# Editing an antibody Fv against a DUF5753 domain protein

The most distinctive residue of this site was a glutamate, set on a strand among hydrophobic neighbours and hydrogen-bonded to the antibody's heavy chain. It belonged to the target, a DUF5753 domain-containing protein from Bacteroidota. All structures and outcomes here came from computed predictions, not from measurements.

Target sequence: MAASDAVLEIPVTYRGEELVFPAQVLMTGYTHKIQVDIDGQFIMFEPDEERNYRAVLDQAQLEKGARIDIELLQAIARVLESVVK

Starting Fv: VH: EVQLVQSGAEVKKPGASVKVSCKASGYTFTFYGLHWVRQAPGQGLEWIGGIIPLFDFTKYRQKFQGRVTMTADTSTSTVYMELSSLRSEDTAVYYCARSGYNFDTYRILRALGVWGQGTLVTVSS VL: DVQVTQSPSSLSASVGDRVTITCRSSQSISPGGGEPKVSWYLHKPGKAPQLLIYETSNRASGVPDRFSGSGSGTDFTLTISSLQPEDFATYYCMQHHQTTNTFGQGTKVEIK

Modelled complex:
Amino acid sequence: MAASDAVLEIPVTYRGEELVFPAQVLMTGYTHKIQVDIDGQFIMFEPDEERNYRAVLDQAQLEKGARIDIELLQAIARVLESVVK
Amino acid sequence: EVQLVQSGAEVKKPGASVKVSCKASGYTFTFYGLHWVRQAPGQGLEWIGGIIPLFDFTKYRQKFQGRVTMTADTSTSTVYMELSSLRSEDTAVYYCARSGYNFDTYRILRALGVWGQGTLVTVSS
Amino acid sequence: DVQVTQSPSSLSASVGDRVTITCRSSQSISPGGGEPKVSWYLHKPGKAPQLLIYETSNRASGVPDRFSGSGSGTDFTLTISSLQPEDFATYYCMQHHQTTNTFGQGTKVEIK
Repeated sequence: MAASDAVLEIPVTYRGEELVFPAQVLMTGYTHKIQVDIDGQFIMFEPDEERNYRAVLDQAQLEKGARIDIELLQAIARVLESVVK
Repeated sequence: EVQLVQSGAEVKKPGASVKVSCKASGYTFTFYGLHWVRQAPGQGLEWIGGIIPLFDFTKYRQKFQGRVTMTADTSTSTVYMELSSLRSEDTAVYYCARSGYNFDTYRILRALGVWGQGTLVTVSS
Repeated sequence: DVQVTQSPSSLSASVGDRVTITCRSSQSISPGGGEPKVSWYLHKPGKAPQLLIYETSNRASGVPDRFSGSGSGTDFTLTISSLQPEDFATYYCMQHHQTTNTFGQGTKVEIK
């Protein structure tokens, strides 16, 4: 996917703080994924059939999972859902 | 070919408001943060605030909170910054700037990579 | 509020000199738990600022190899390995914190 225009900045409120994370849209066939850069950790978000997003972690990221707050991942997902619904 | 073109110079009296425009072209307008930075004579650069049009998100430096409003018009790919209750200290060149892009990693940067030409706002009695 | 202090405020140098400018931030930890990062800008009167370094150490496109950045925690440096005539300008660091950005006060590099 060649996508210089398929990038965006995602503003997120997390524990009362406003944060911003760069992201890239990756088109794969008839669907897409959104890769979000959380301070150098690249987390993939995938839509389900209802356009809800979930973080998908690979094995190395799961081994680091205690370092990425699930509440932050959920906050990011909610923001992504706000633009697709 | 990304361009940011700002509106022309303004002269205002204290207590008035000014609205400066920044027309963007050459990229997907709603996806990138667009920021305002100013430099008063003899002073350094000062970040005022930014807007991410896709999310209708704005953030302002605390000292400008209550005096500045940033809005976006997606139909014209234009961001506006309005500064009210002007004082002589607000005399400055105002720049718009877009978040940078890394062509090797395909990432938006927090750094400000593309700049408008600047708009001089003079506040004088 | 994050405070960002540059040192020195000004310096005089000759073409060919090695110049080092430092930037110190009041914040040592990114809100997301990652390392703090800065960007560096060059600014000449009558021109828009120009991005030199992003994410502490990466040169922006088209920036000559003589410019380099380094640092961690609260202390960051911009180094110009061999000053050229076009490098006489004011240099700014900018720290990113949450959704806000803060410039240092600037370092003016003048011809000796």

That glutamate was target E9. Numbering is sequential along each chain, with antibody residues marked heavy or light. Each round edited the parent sequence, meaning the best design up to that point.

## Round 1: heavy Y101R

Heavy Y101, in CDR-H3, rested against target V7. Y101R yielded a binder predicted to grip the target less firmly than the parent sequence. No reliable pose emerged, but a charged side chain probably suited the valine less well than an aromatic ring.

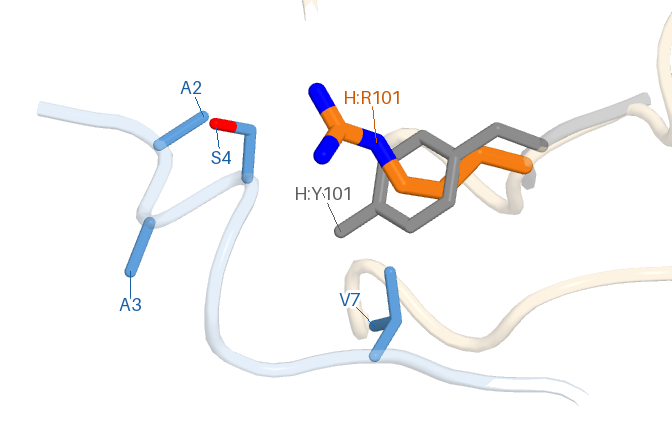
Heavy Y101R near target S4 and V7, with the old side chain gray, the new one orange and target residues blue. Here and below, any dashes link polar atoms that lie close in one sampled model; only those that persist from model to model count as bonds in the text.

## Round 2: heavy L54E and light Q98S

Heavy L54 (CDR-H2) touched target V83, while light Q98 (CDR-L3) hydrogen-bonded to target E17 and contacted L19. With L54E and Q98S, the predicted interaction was strongly disfavoured. The pose was uncertain. A carboxylate beside V83 may have been costly, though neither edit was tested alone.

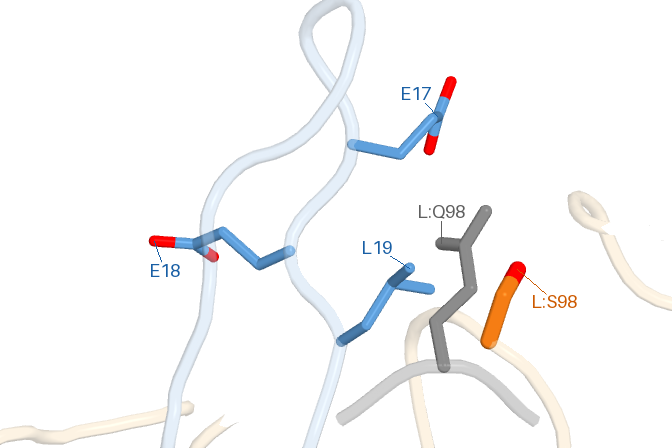
Light Q98S laid onto the parent's pose, beside target E17, E18 and L19.

## Round 3: heavy Y106G and R107S

In CDR-H3, heavy Y106 grazed target V7 and Q24, and heavy R107 hydrogen-bonded to target Q35 and lay against F42. In the presence of Y106G and R107S, modelled binding appeared diminished. The complex could not be placed reliably. Removing two large side chains plausibly cost contact and loosened the loop.

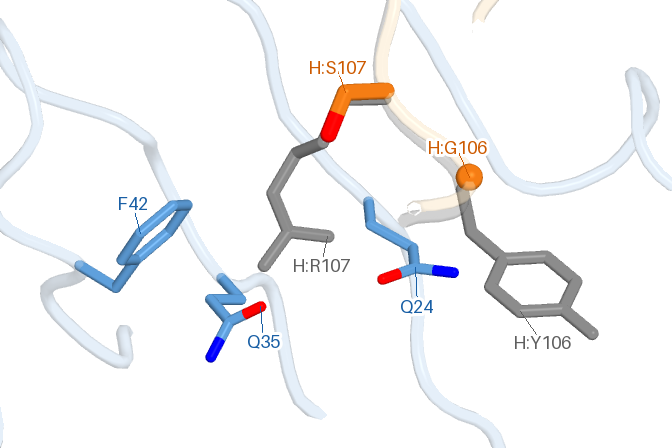
Heavy Y106G and R107S with target Q24, Q35 and F42.

## Round 4: heavy F31V and I52N

Heavy F31 (CDR-H1) covered target V7 and L8 and paired backbones with E9, while heavy I52 (CDR-H2) sat on target E9 and P11. Prediction placed F31V with I52N far below the parent sequence. There was no trustworthy pose, but both edits reduced hydrophobic surface facing the same stretch of target, a possible shared cause.

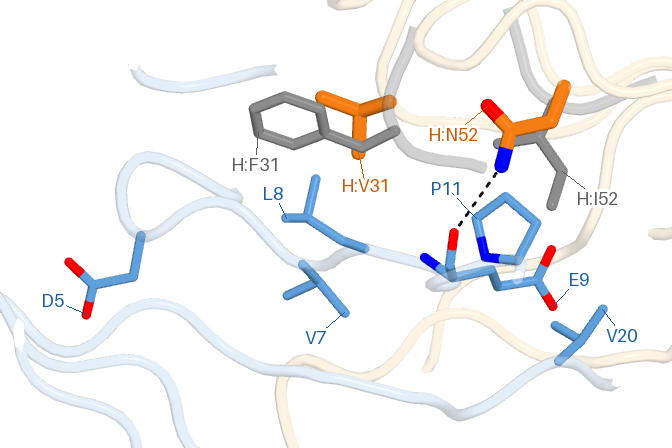
Heavy F31V and I52N with target V7, L8, E9 and P11.

## Round 5: heavy R107T

This edit replaced only the arginine that reached target Q35 and F42. R107T gave a binder expected to hold the target less firmly. Its pose was unresolved, though threonine was probably too short to span that gap.

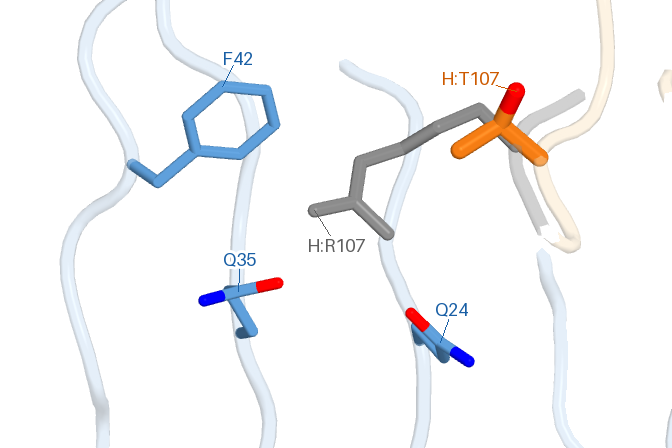
Heavy R107T with target Q24, Q35 and F42.

## Round 6: heavy Y106N and R110H

Heavy Y106 skimmed target V7 and Q24, and heavy R110, also in CDR-H3, leaned on target V20. Under Y106N and R110H, the computed interaction was favoured, and both edits were carried forward.

Heavy N106 hydrogen-bonded through its backbone to target Q24, and heavy H110 met target P22, although light T99 lost its backbone bond with target E18. The smaller residues may have let the loop settle better, but their contributions could not be separated.

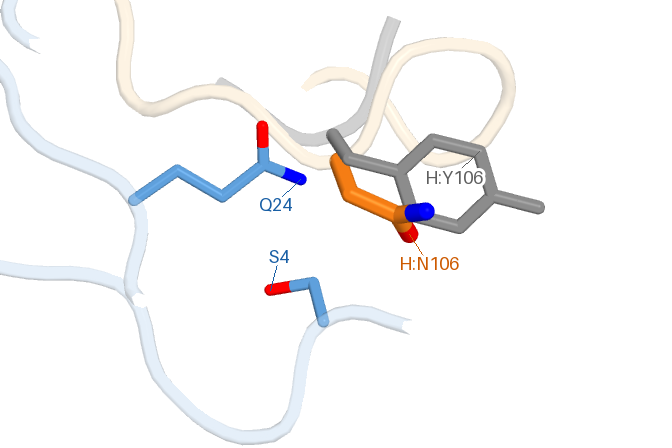
Heavy Y106N with target S4 and Q24.

## Round 7: heavy I52H and F55I

Heavy I52 now touched target E9, P11 and V20, while heavy F55, in the same loop, nestled among target L8, I10, P11, V79 and V83. With I52H and F55I, predicted binding appeared weaker.

Heavy H52 added a hydrogen bond to the target E9 backbone, but heavy I55 reached only target P11. Nearby contacts also shifted, with heavy F31 leaving target V7. The lost packing probably outweighed the gains.

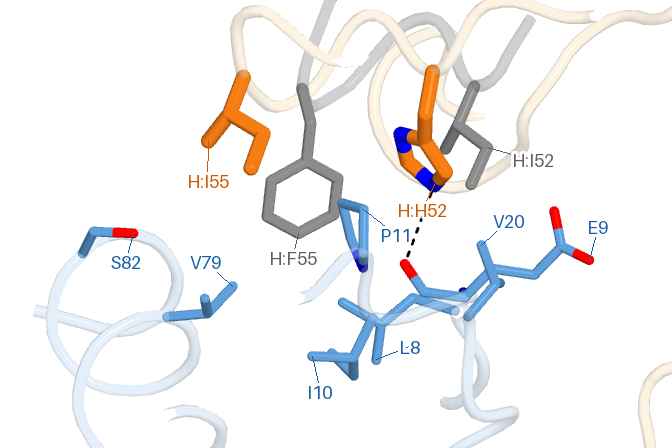
Heavy I52H and F55I with target L8, E9, I10, P11 and V79.

## Round 8: light T99L

Light T99, in CDR-L3, lay along target E18, L19 and V20. The calculation put T99L about level with the parent sequence, which was retained. Leucine touched only V20, so the contacts did not readily explain the tie.

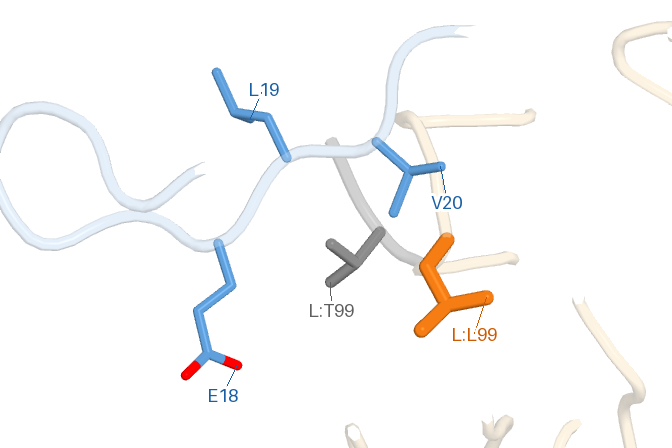
Light T99L with target E18, L19 and V20.

## Round 9: heavy L54I

In this parent, heavy L54 only brushed target L8 and V83. L54I produced a binder with a looser predicted grip. Isoleucine kept a faint touch on V83, and so small a change in contacts left the result largely unexplained.

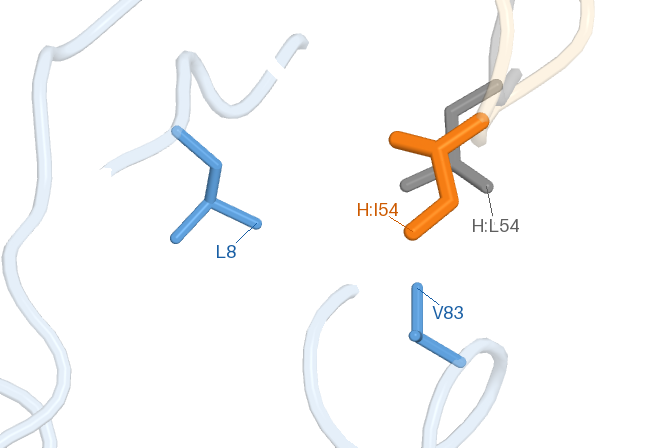
Heavy L54I with target L8 and V83.

## Round 10: heavy G33A

Heavy G33, in CDR-H1, hydrogen-bonded through its backbone to target E9. Under G33A, the modelled interaction was heavily disfavoured, and no dependable pose remained. The added methyl group may have crowded the glutamate or disturbed a backbone shape that needed glycine.

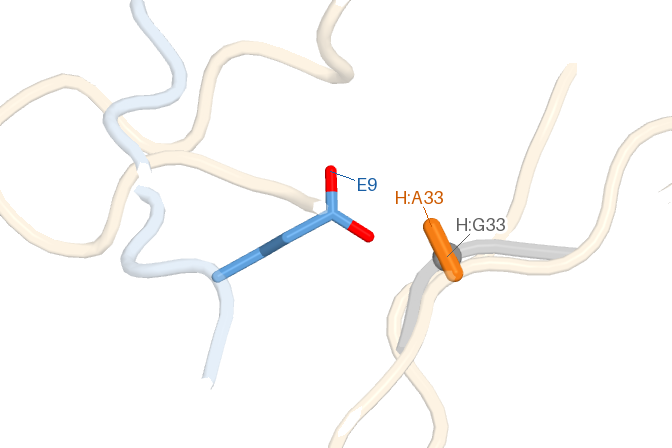
Heavy G33A laid onto the parent's pose, beside target E9.

## Round 11: heavy F31N

Heavy F31 still lay over target V7 and L8, with its backbone bonded to that of E9. In the presence of F31N, predicted binding appeared greatly enhanced, and the edit joined the parent sequence.

Asparagine kept the L8 contact and the E9 pairing, and added a hydrogen bond to the backbone of target V7. An exposed stretch of backbone offers polar groups that an amide can satisfy and a phenyl ring cannot, which likely explained the gain.

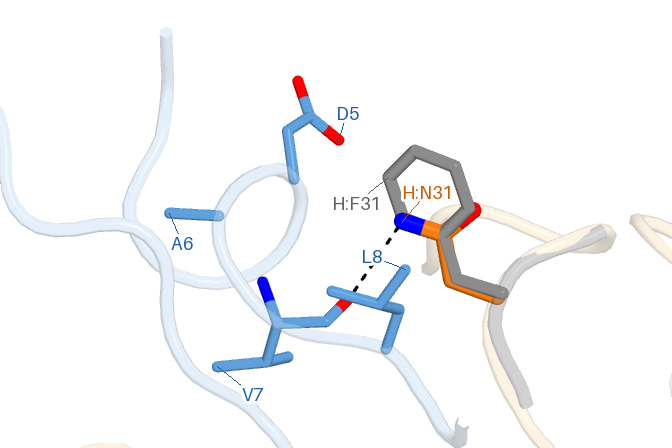
Heavy F31N with target D5, A6, V7 and L8.

## Round 12: light G32L and Q98S

Light G32 (CDR-L1) made a backbone hydrogen bond to target D39, and light Q98 by now touched only target L19. Prediction ranked G32L with Q98S above the parent sequence, so both were kept.

Light L32 settled against target Y14, L19, F21, D39 and L72, light S98 hydrogen-bonded to target E17, and heavy L54 regained its packing against target V83. Covering that mostly hydrophobic patch with leucine was a plausible benefit, though the serine may also have contributed.

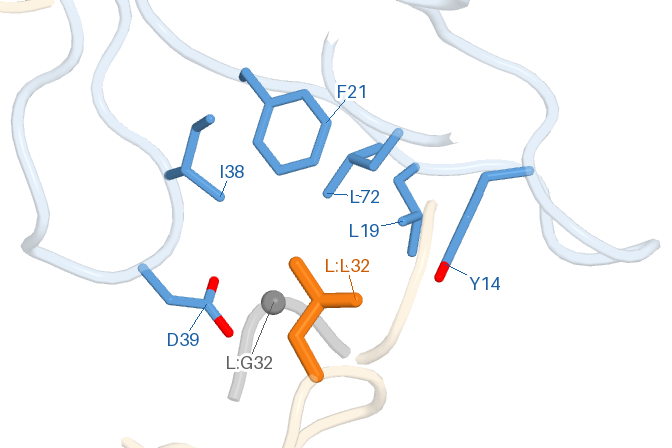
Light G32L with target Y14, L19, F21, D39 and L72.

## Round 13: heavy F57T and light L32G

Heavy F57 (CDR-H2) rested on target P11 and E18, and light L32 occupied the patch around target F21. F57T with L32G yielded a binder predicted to grip far less firmly. No convincing pose was found. Stripping hydrophobic contact from both chains at once was the likely cause.

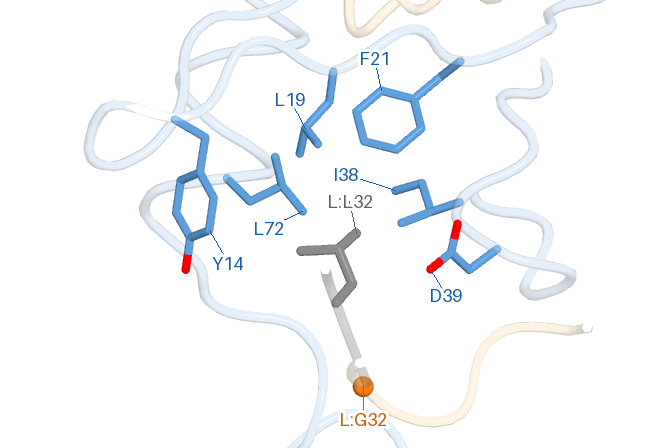
Light L32G laid onto the parent's pose, near target Y14, L19, F21 and L72.

## Round 14: heavy F55I

Heavy F55 bridged the target's strand residues L8, I10 and P11 and its helix residues V79 and V83. With F55I alone, the computed interaction was strongly disfavoured.

Isoleucine again reached only P11, and light T99 lost contact with target V20. Being hydrophobic was apparently not enough here, since spanning strand and helix seemed to take the ring's size.

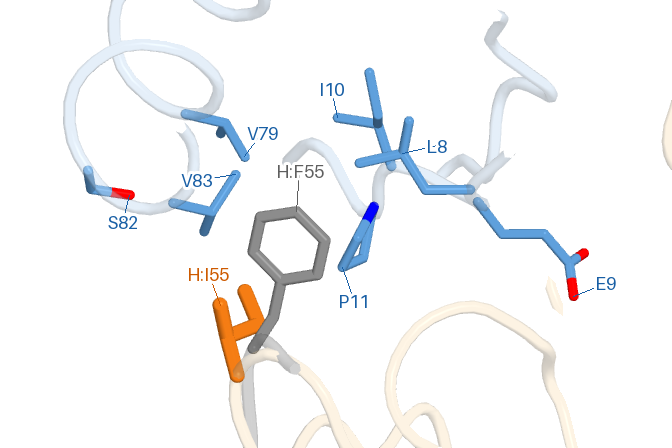
Heavy F55I with target L8, I10, P11, V79 and V83.

## Round 15: light S30H and L32K

In CDR-L1, light S30 hydrogen-bonded to target D39, and light L32 covered the patch around target F21. With S30H and L32K present, modelled binding appeared reduced.

Light H30 found no stable partner, light K32 merely grazed target E17, and light P31 came off target L19. The lost hydrogen bond and lysine's poor match to a nonpolar patch could both have mattered.

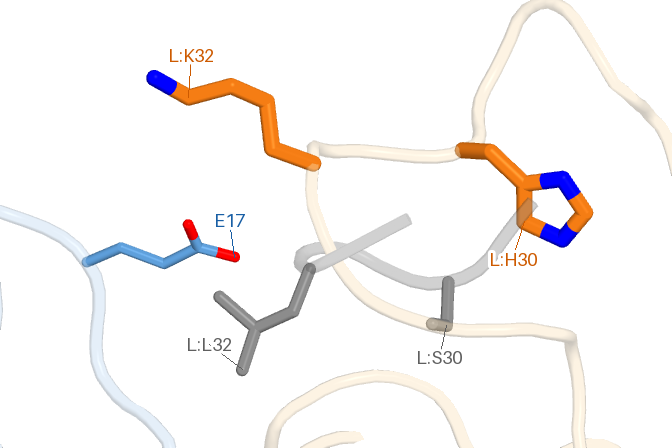
Light S30H and L32K near target E17, with the parent laid onto the new pose.

## Round 16: heavy I52Y and light T99L

Heavy I52 contacted target E9, P11 and V20, and light T99 contacted target E18, L19 and V20. The prediction left I52Y with T99L roughly level with the parent sequence, and neither was adopted.

Both new residues kept those partners. Light L99 also paired backbones with target E18, and heavy H110 reached target V20. Both edited positions seemed able to accept extra bulk without a net benefit.

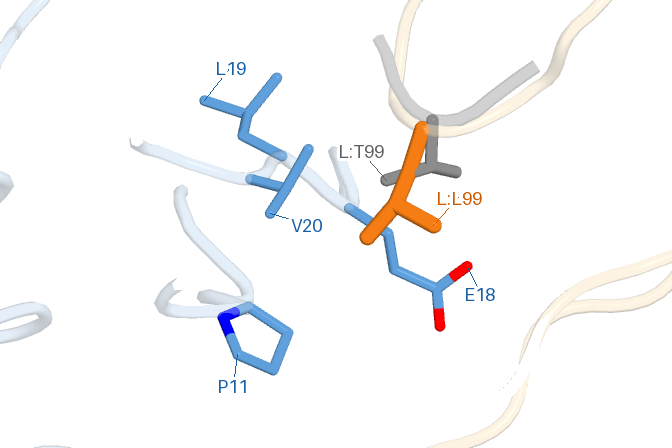
Light T99L with target P11, E18, L19 and V20.

## Round 17: heavy S99G and light S98M

Heavy S99 (CDR-H3) hydrogen-bonded to target E9, as light S98 did to target E17. S99G with S98M gave a binder expected to hold the target far less firmly.

Heavy G99 made no lasting contact, and light M98 lay against target E17 and L19 without the hydrogen bond. Light L32 gained a backbone bond to target D39 but slipped off Y14 and L19. Taking hydroxyl partners from two glutamates probably hurt, with neither edit isolated.

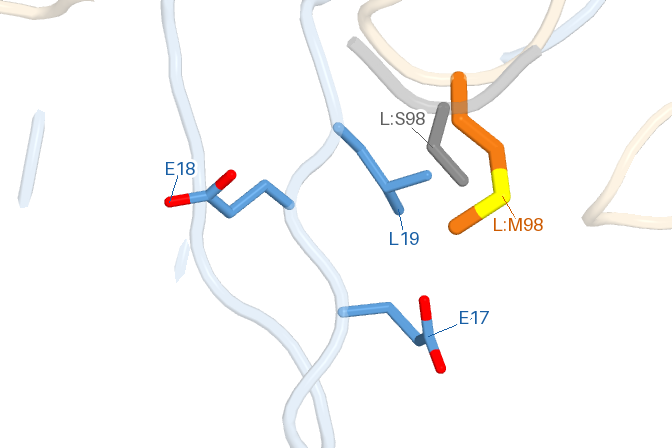
Light S98M with target E17, E18 and L19.

## The best design and what the target wanted

The best design came from round 12 and was predicted to bind far better than the start. It carried heavy F31N, Y106N and R110H, plus light G32L and Q98S.

Final Fv: VH: EVQLVQSGAEVKKPGASVKVSCKASGYTFTNYGLHWVRQAPGQGLEWIGGIIPLFDFTKYRQKFQGRVTMTADTSTSTVYMELSSLRSEDTAVYYCARSGYNFDTNRILHALGVWGQGTLVTVSS VL: DVQVTQSPSSLSASVGDRVTITCRSSQSISPLGGEPKVSWYLHKPGKAPQLLIYETSNRASGVPDRFSGSGSGTDFTLTISSLQPEDFATYYCMQHHSTTNTFGQGTKVEIK

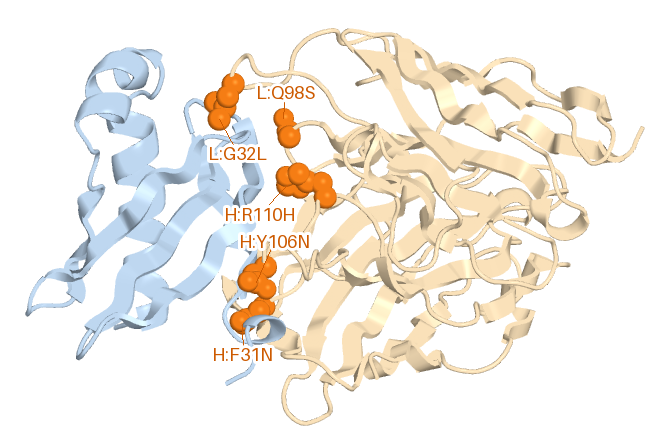
The final complex, with the target pale blue, the binder pale orange and side chains that differ from the start as orange spheres.

The predictions favoured a close polar fit along target V7 to E9, with asparagine at heavy 31, glycine at heavy 33 and probably serine at heavy 99. Around that core, they preferred phenylalanine at heavy 55 to bridge strand and helix, leucine at heavy 54, tyrosine at heavy 101 and the long arginine at heavy 107.

Paired edits gave less direct support for leucine at light 32 on the patch around target F21, an aromatic ring at heavy 57, and serines at light 30 and 98 facing target D39 and E17. Heavy 52 and light 99 tolerated some larger side chains.

The changes to avoid, by these predictions, were adding bulk at heavy 33, giving up the ring at heavy 55, placing charges against hydrophobic patches, and removing hydrogen-bond partners from the target's acidic residues.